Q: The target is a CBS domain-containing protein from Ignicoccus.

Target sequence: MVRGIAVREVMSTPVAVIDADASIREAAKKMNELGIGSLVVVKDGEIVGIVTERDLVRAIAEGADLDAPVSTIMSEEVYAVAPETSVLKALEMMRMHGVRHLPVVNENDELLGIVSLRDLAFAVAAEMVMKRLLEMLREELEEI

Starting binder: MKEKLSFTEIAKRFSELFESFKKRLDKVIDDDDDDDDDDDDAFDALYQFAEDLDDFFEEVEKPFLQ

All structures and outcomes here are computed predictions, with no binding measured.

The first trial combines F21Y and F64L. Binder Phe21 rests on the target's Ala121, Phe122 and Ala125, and binder Phe64 on its Glu140. Would this variant beat the starting design at binding?

A: Probably not; they are predicted to be even. Tyr21 keeps both alanine contacts and hydrogen-bonds to the target's Ala121 backbone, but leaves Phe122. Leu64 finds no lasting partner, and binder Phe49 loses target Met128. The new bond may offset the lost packing. The starting design remains the parent, the design that each trial builds on and is compared with.

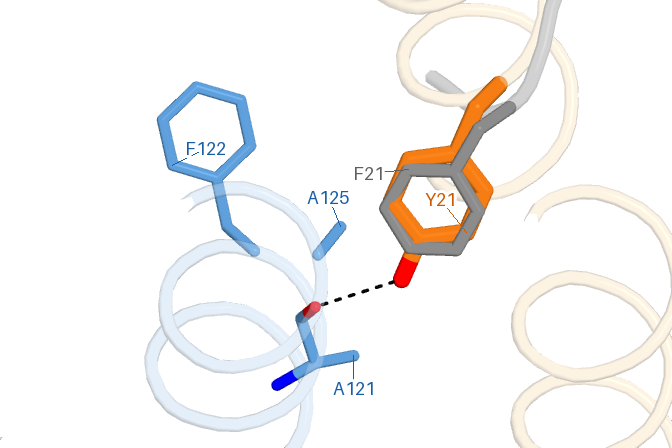
F21Y beside target Ala121, Phe122 and Ala125, with the old side chain gray, the new one orange and target residues blue. These views use one predicted model apiece and draw its polar contacts as dashes; a bond that most other predictions lack is treated as absent in the text.

Q: Next come D32S, L53Y and D54P. Binder Asp32, in the loop between the two helices, has no regular partner. In the second helix, Leu53 lies against target Met128, Val129 and Arg132, and Asp54 forms a salt bridge with that arginine. Where does this variant land relative to the parent?

A: Below it in predicted binding, and the model cannot place it reliably on the target. Proline removes the bridging charge and tends to disrupt a helix, while tyrosine may crowd the leucine's site. Either could be responsible, and all three substitutions are dropped.

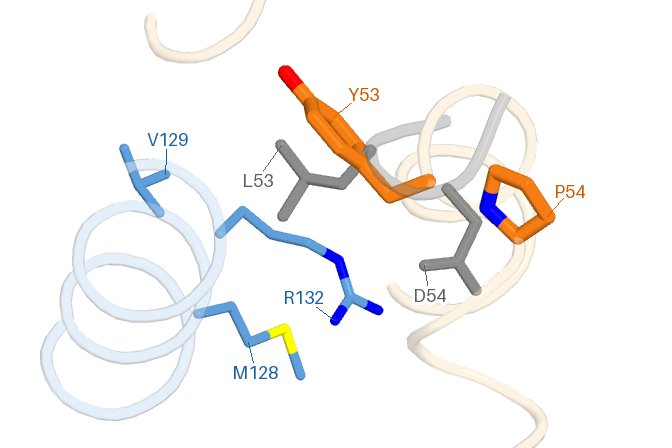
L53Y and D54P near target Met128, Val129 and Arg132, with the variant laid onto the parent's pose.

Q: Now take F21Y with L46R and A50Q. Binder Phe21 covers target Ala121, Phe122 and Ala125, Leu46 meets target Val124, Ala125 and Met128, and Ala50 also touches Met128. Is the target held more firmly?

A: No, less firmly in the prediction, with no dependable arrangement of the complex. F21Y was tolerated earlier, so suspicion falls on the other two. Arginine brings a charge to a nonpolar patch, which seems the likelier cost, though glutamine may contribute. The parent stands.

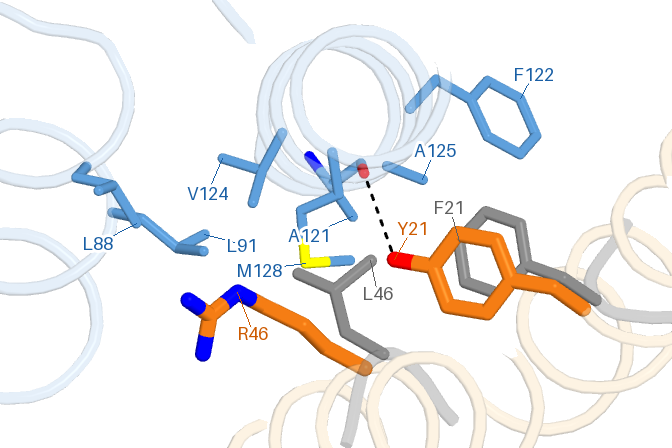
F21Y and L46R among target residues including Ala121, Phe122, Val124, Ala125 and Met128.

Q: Suppose we introduce F21M, D26E and L46M. Binder Phe21 and Leu46 flank target Ala125, and binder Asp26 pairs with target Arg118. Should we expect improvement?

A: No, expect a decline, again without a trustworthy pose. Each substitution preserves nonpolar character or charge, so shape may matter here: flexible methionines might fill this patch less well than a ring and a branched chain. The individual effects cannot be separated, and none is kept.

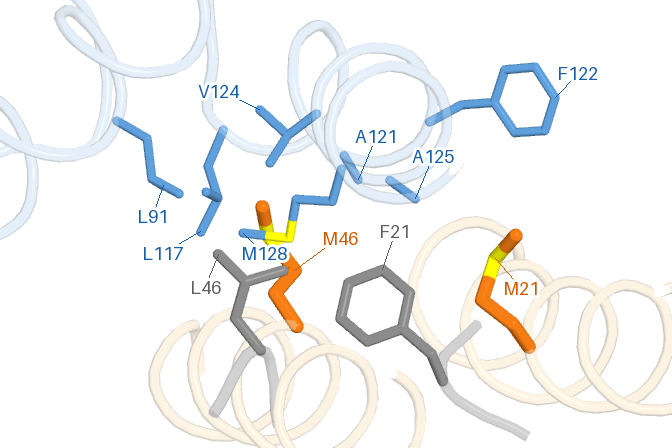
L46M and F21M with target residues including Leu91, Ala121, Phe122, Val124 and Met128.

Q: Binder Ile29, late in the first helix, sits against target Leu117 and Arg118. How would I29L change engagement?

A: It strengthens predicted engagement. Leu29 retains both contacts, and its backbone now hydrogen-bonds to target Arg100. Moving the side chain's branch outward may let the helix end settle where that arginine can reach it. This lone substitution earns the credit and joins the parent.

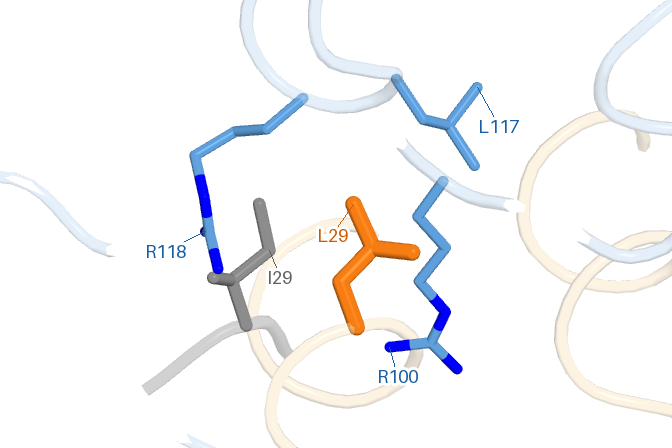
I29L beside target Arg100, Leu117 and Arg118.

Q: In this parent, binder Leu25 touches target Arg118 and Ala121, Asp34 bridges to target Arg54, and Phe64 lies on target Met136. What is the net effect of L25I, D34P and F64L?

A: A net gain in predicted binding. Ile25 shifts to target Phe122, Pro34 nestles against target Val57 and Arg58, and Leu64 only grazes target Glu140. Nonpolar packing and a stiffer loop may outweigh the lost salt bridge, but no substitution is tested alone. All three carry forward.

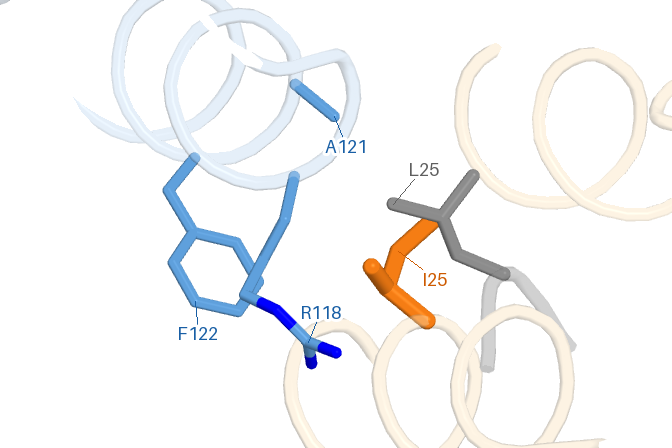
L25I with target Arg118, Ala121 and Phe122.

Q: The next trial pairs A50G with E61R. Binder Ala50 touches target Met128, and binder Glu61 sits near target Glu139. Would this variant beat the parent?

A: Most likely, yes, according to the model. Arg61 forms a salt bridge with target Glu139 and leans on Met136, while the Gly50 backbone hydrogen-bonds to target Arg132. The first helix also shifts its contacts: binder Phe18 and Ile25 gain target Phe122 and Ala121 respectively, while target Ala125, Leu133 and Met136 lose partners on that helix. Turning repulsion into attraction is a plausible explanation, although glycine may share the credit. Both are adopted.

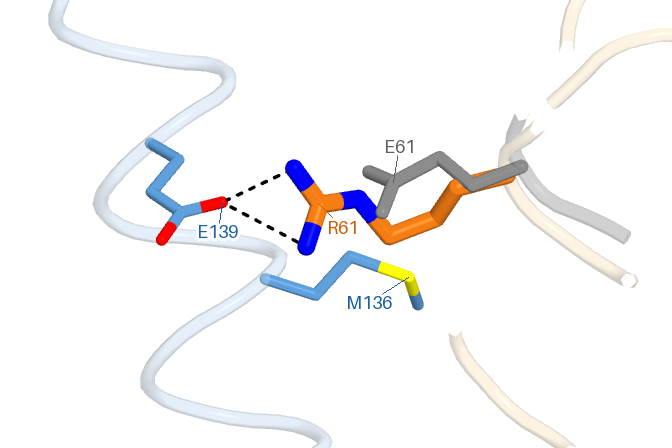
E61R near target Met136 and Glu139, with the old binder laid onto the new pose.

Q: At the start of the second helix, binder Asp38 now has no consistent contact, and Asp39 rests on target Arg95. Where does the D38A and D39P variant land?

A: Above the parent in predicted binding. Ala38 meets target Arg100, and Pro39 fits against target Met94, Arg95 and Leu117. In the binder's loop, Asp36 gains salt bridges to target Arg54 and Arg100, and the Asp31 backbone bonds to Arg54, though binder Val28 loses its backbone bond to Arg100. Proline suits a helix's first turn, so the pair may add packing while positioning the loop. Both enter the parent.

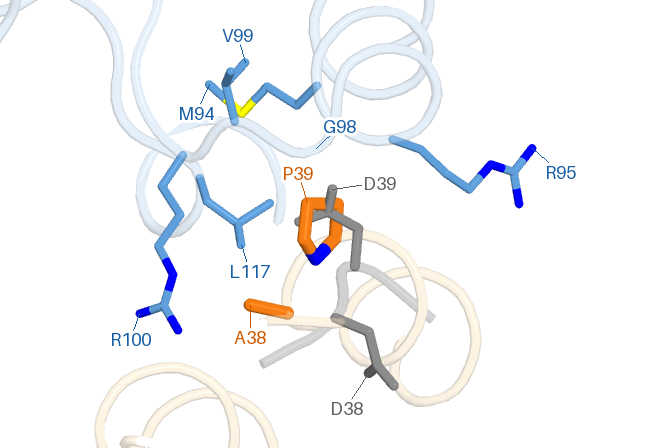
D39P and D38A with target residues including Met94, Arg95, Arg100 and Leu117.

Q: Binder Lys22 touches target Phe122, close to the like charge of target Arg118. Does K22S leave the target bound more firmly?

A: No, just as firmly in the model. Ser22 still touches Phe122 and removes the charge pairing, while binder Asp31 loses its backbone bond to target Arg54. The repulsion may simply cost little. Lysine stays.

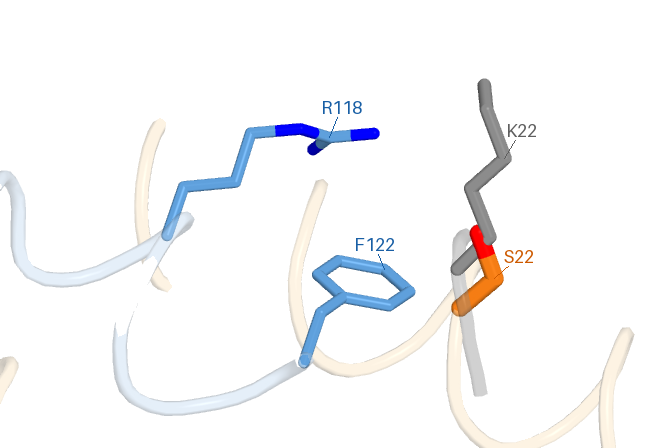
K22S beside target Arg118 and Phe122.

Q: Consider L46K, F49A and L53Y. Binder Leu46 contacts target Ala121, Val124, Ala125 and Met128; Phe49 contacts Ala125, Met128 and Val129; and Leu53 contacts Met128, Val129 and Arg132. Should we expect improvement?

A: No, expect a steep decline, with no credible placement on the target. One continuous nonpolar strip receives a charge, loses a ring and gains a bulky polar group. Together these probably dismantle the central packing, so the parent is retained.

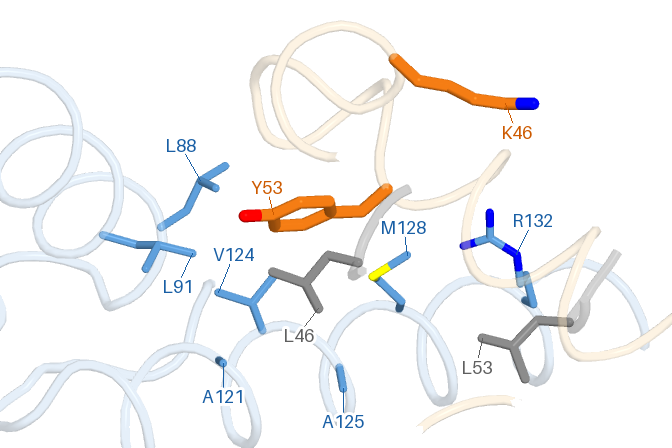
L53Y and L46K near target residues including Val124, Met128 and Arg132, with the variant laid onto the parent's pose.

Q: Binder Phe14 lies against target Val129. How would F14Y change engagement?

A: It leaves predicted engagement essentially unchanged. Tyr14 makes the same contact, suggesting that the ring does the work and the hydroxyl adds little. Phenylalanine remains.

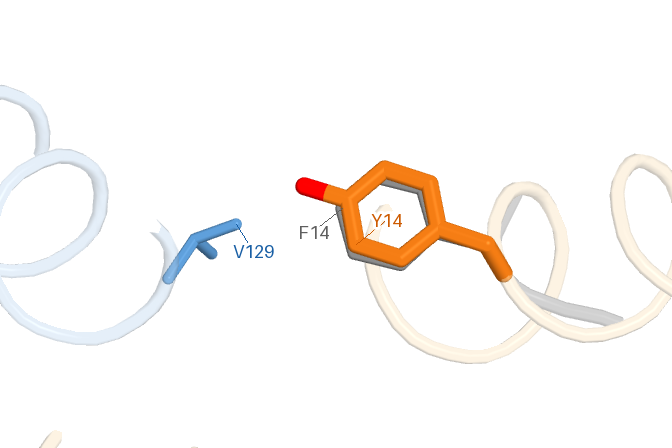
F14Y next to target Val129.

Q: Binder Glu19 has no stable target contact, and Val28 just brushes target Arg100. What is the net effect of E19K and V28I?

A: No net effect is predicted. Lys19 also lacks a partner, and Ile28 is equally marginal, although binder Asp31 loses its backbone bond to target Arg54. Both positions seem too peripheral to matter much, and neither substitution is kept.

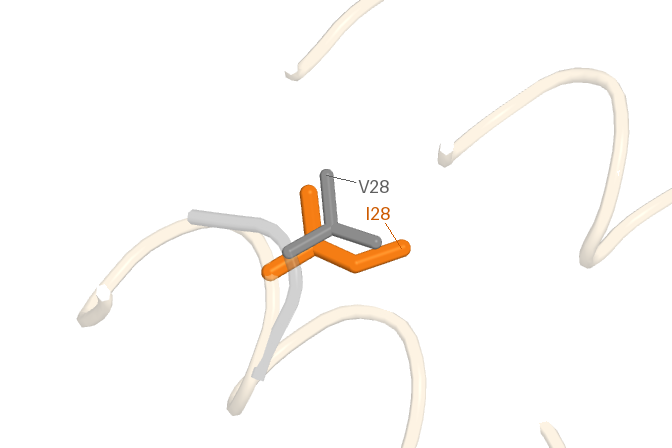
V28I, with no target residue near enough to be drawn.

Q: Binder Asp32 now bridges to target Arg54, and Asp40 touches target Arg95. Would a variant with D32Y and D40Y beat the parent?

A: Probably not; they come out even in the prediction. Tyr32 lies against target Arg54 and Val57, and Tyr40 against Arg95. Aromatic rings can pack along arginine side chains, perhaps compensating for the lost charges. The aspartates stay.

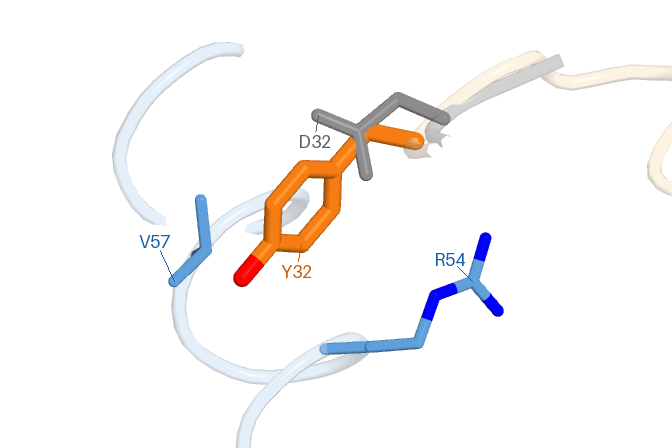
D32Y with target Arg54 and Val57.

Q: Next are K22Q, F43Y and L65D. Binder Lys22 sits by target Phe122 and Arg118, Phe43 contacts target Leu88, Leu91, Glu92 and Arg95, and Leu65 touches target Glu140. Where does this variant land?

A: On par in predicted binding, so the parent continues. Gln22 keeps Phe122, Tyr43 keeps only Arg95, and Asp65 has no firm contact. Binder Asp40 also loses target Arg95, and Phe49 loses target Met128. The contacts do not explain why so much lost packing costs so little.

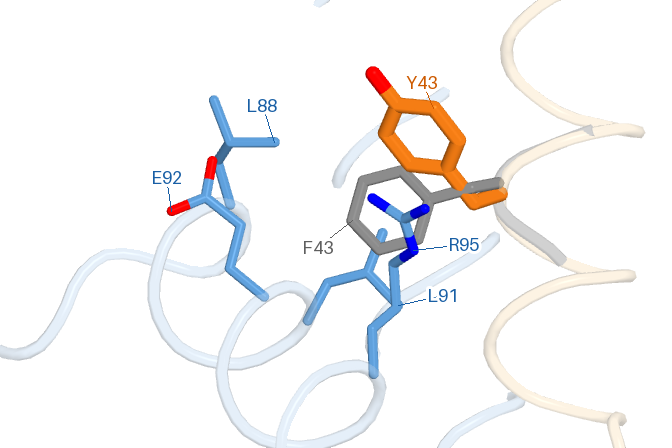
F43Y near target Leu88, Leu91, Glu92 and Arg95.

Q: Binder Asp31 hydrogen-bonds through its backbone to target Arg54 and Arg100, and Leu64 rests on target Met136. Do D31Q and L64A give a firmer hold?

A: No, the modelled hold is about the same. Gln31 preserves the Arg100 bond but not the Arg54 one, and Ala64 falls out of contact. A backbone bond needs no particular side chain, and position 64 appears to contribute little. Neither is adopted.

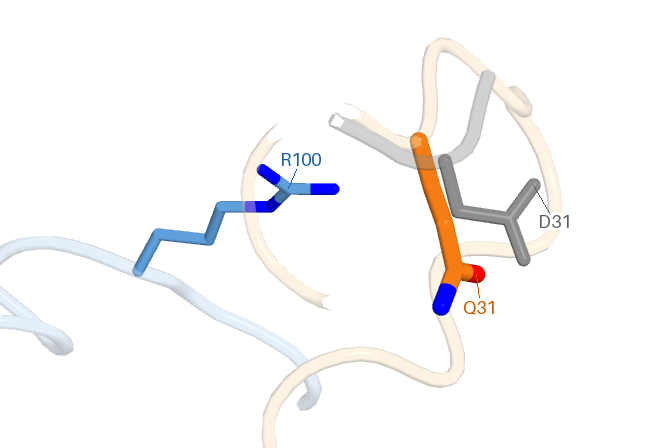
D31Q beside target Arg100.

Q: Binder Phe18 touches target Phe122, and Leu46 sits on target Ala121, Val124, Ala125 and Met128. With F18L and L46F, should we expect improvement?

A: No, expect a large decline. Leu18 loses contact, while Phe46 reaches target Leu91 and leaves Ala125. Binder Phe21 and Lys22 lose target Phe122, and Ile25 loses Ala121. New polar contacts from binder Leu29, Asp30 and Asp33 to target Arg118 and Arg54 do not compensate. The larger ring may wedge the first helix away, or the smaller Leu18 may fail to anchor it. Both are discarded.

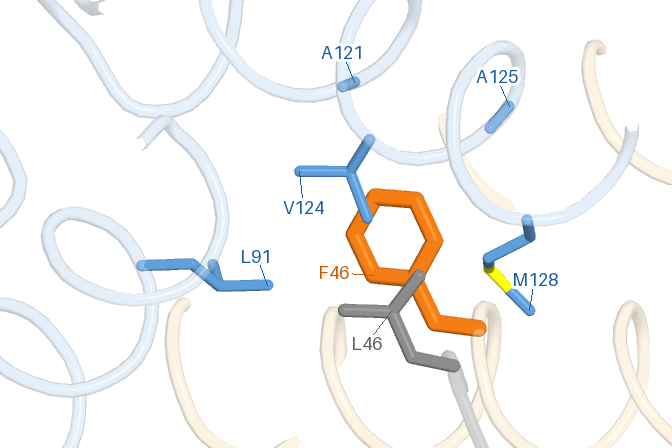
L46F among target Leu91, Ala121, Val124, Ala125 and Met128.

Q: Which design is best overall?

A: The one carrying L25I, I29L, D34P, D38A, D39P, A50G, E61R and F64L. It is predicted to bind far better than the start, with a confidently modelled interface.

Final binder: MKEKLSFTEIAKRFSELFESFKKRIDKVLDDDDPDDDAPDDAFDALYQFGEDLDDFFEEVRKPLLQ

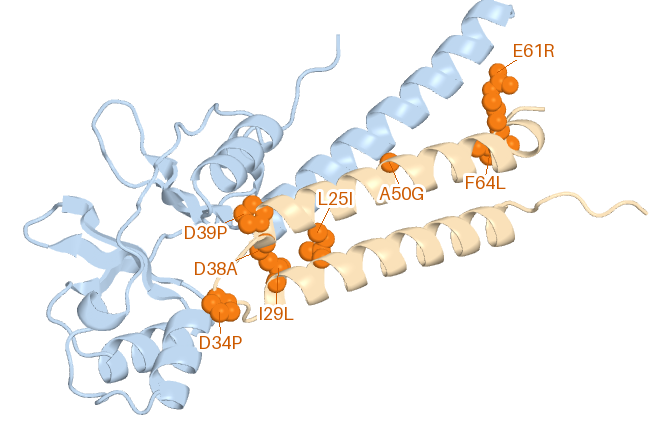
The whole final complex, with the target pale blue, the binder pale orange and side chains that differ from the start as orange spheres.

Q: What does this target want from a binder?

A: The predictions favor well-fitted nonpolar side chains along the target helix from Ala121 to Val129, supplied by binder Phe18, Phe21, Ile25, Leu46, Phe49 and Leu53, with Phe57 extending the strip to target Met136. Leu29 and Pro39 cover target Leu117, and the bond from Leu29 to target Arg100 accompanies the only gain traced to a single substitution.

Around that core, they favor complementary charges: binder Asp26 for target Arg118, Asp36 for Arg54 and Arg100, Asp54 for Arg132, and Arg61 for Glu139. Binder positions 14, 19, 22, 28, 31, 32, 40, 43, 64 and 65 tolerate the alternatives tried, though position 32 also changes in one declining variant.

They argue against charge or a different shape at binder position 46, tyrosine at 53, smaller residues at 18 or 49, and proline in mid-helix at 54. Each warning comes from combined substitutions, but every variant that replaces Leu46 is predicted to bind less well.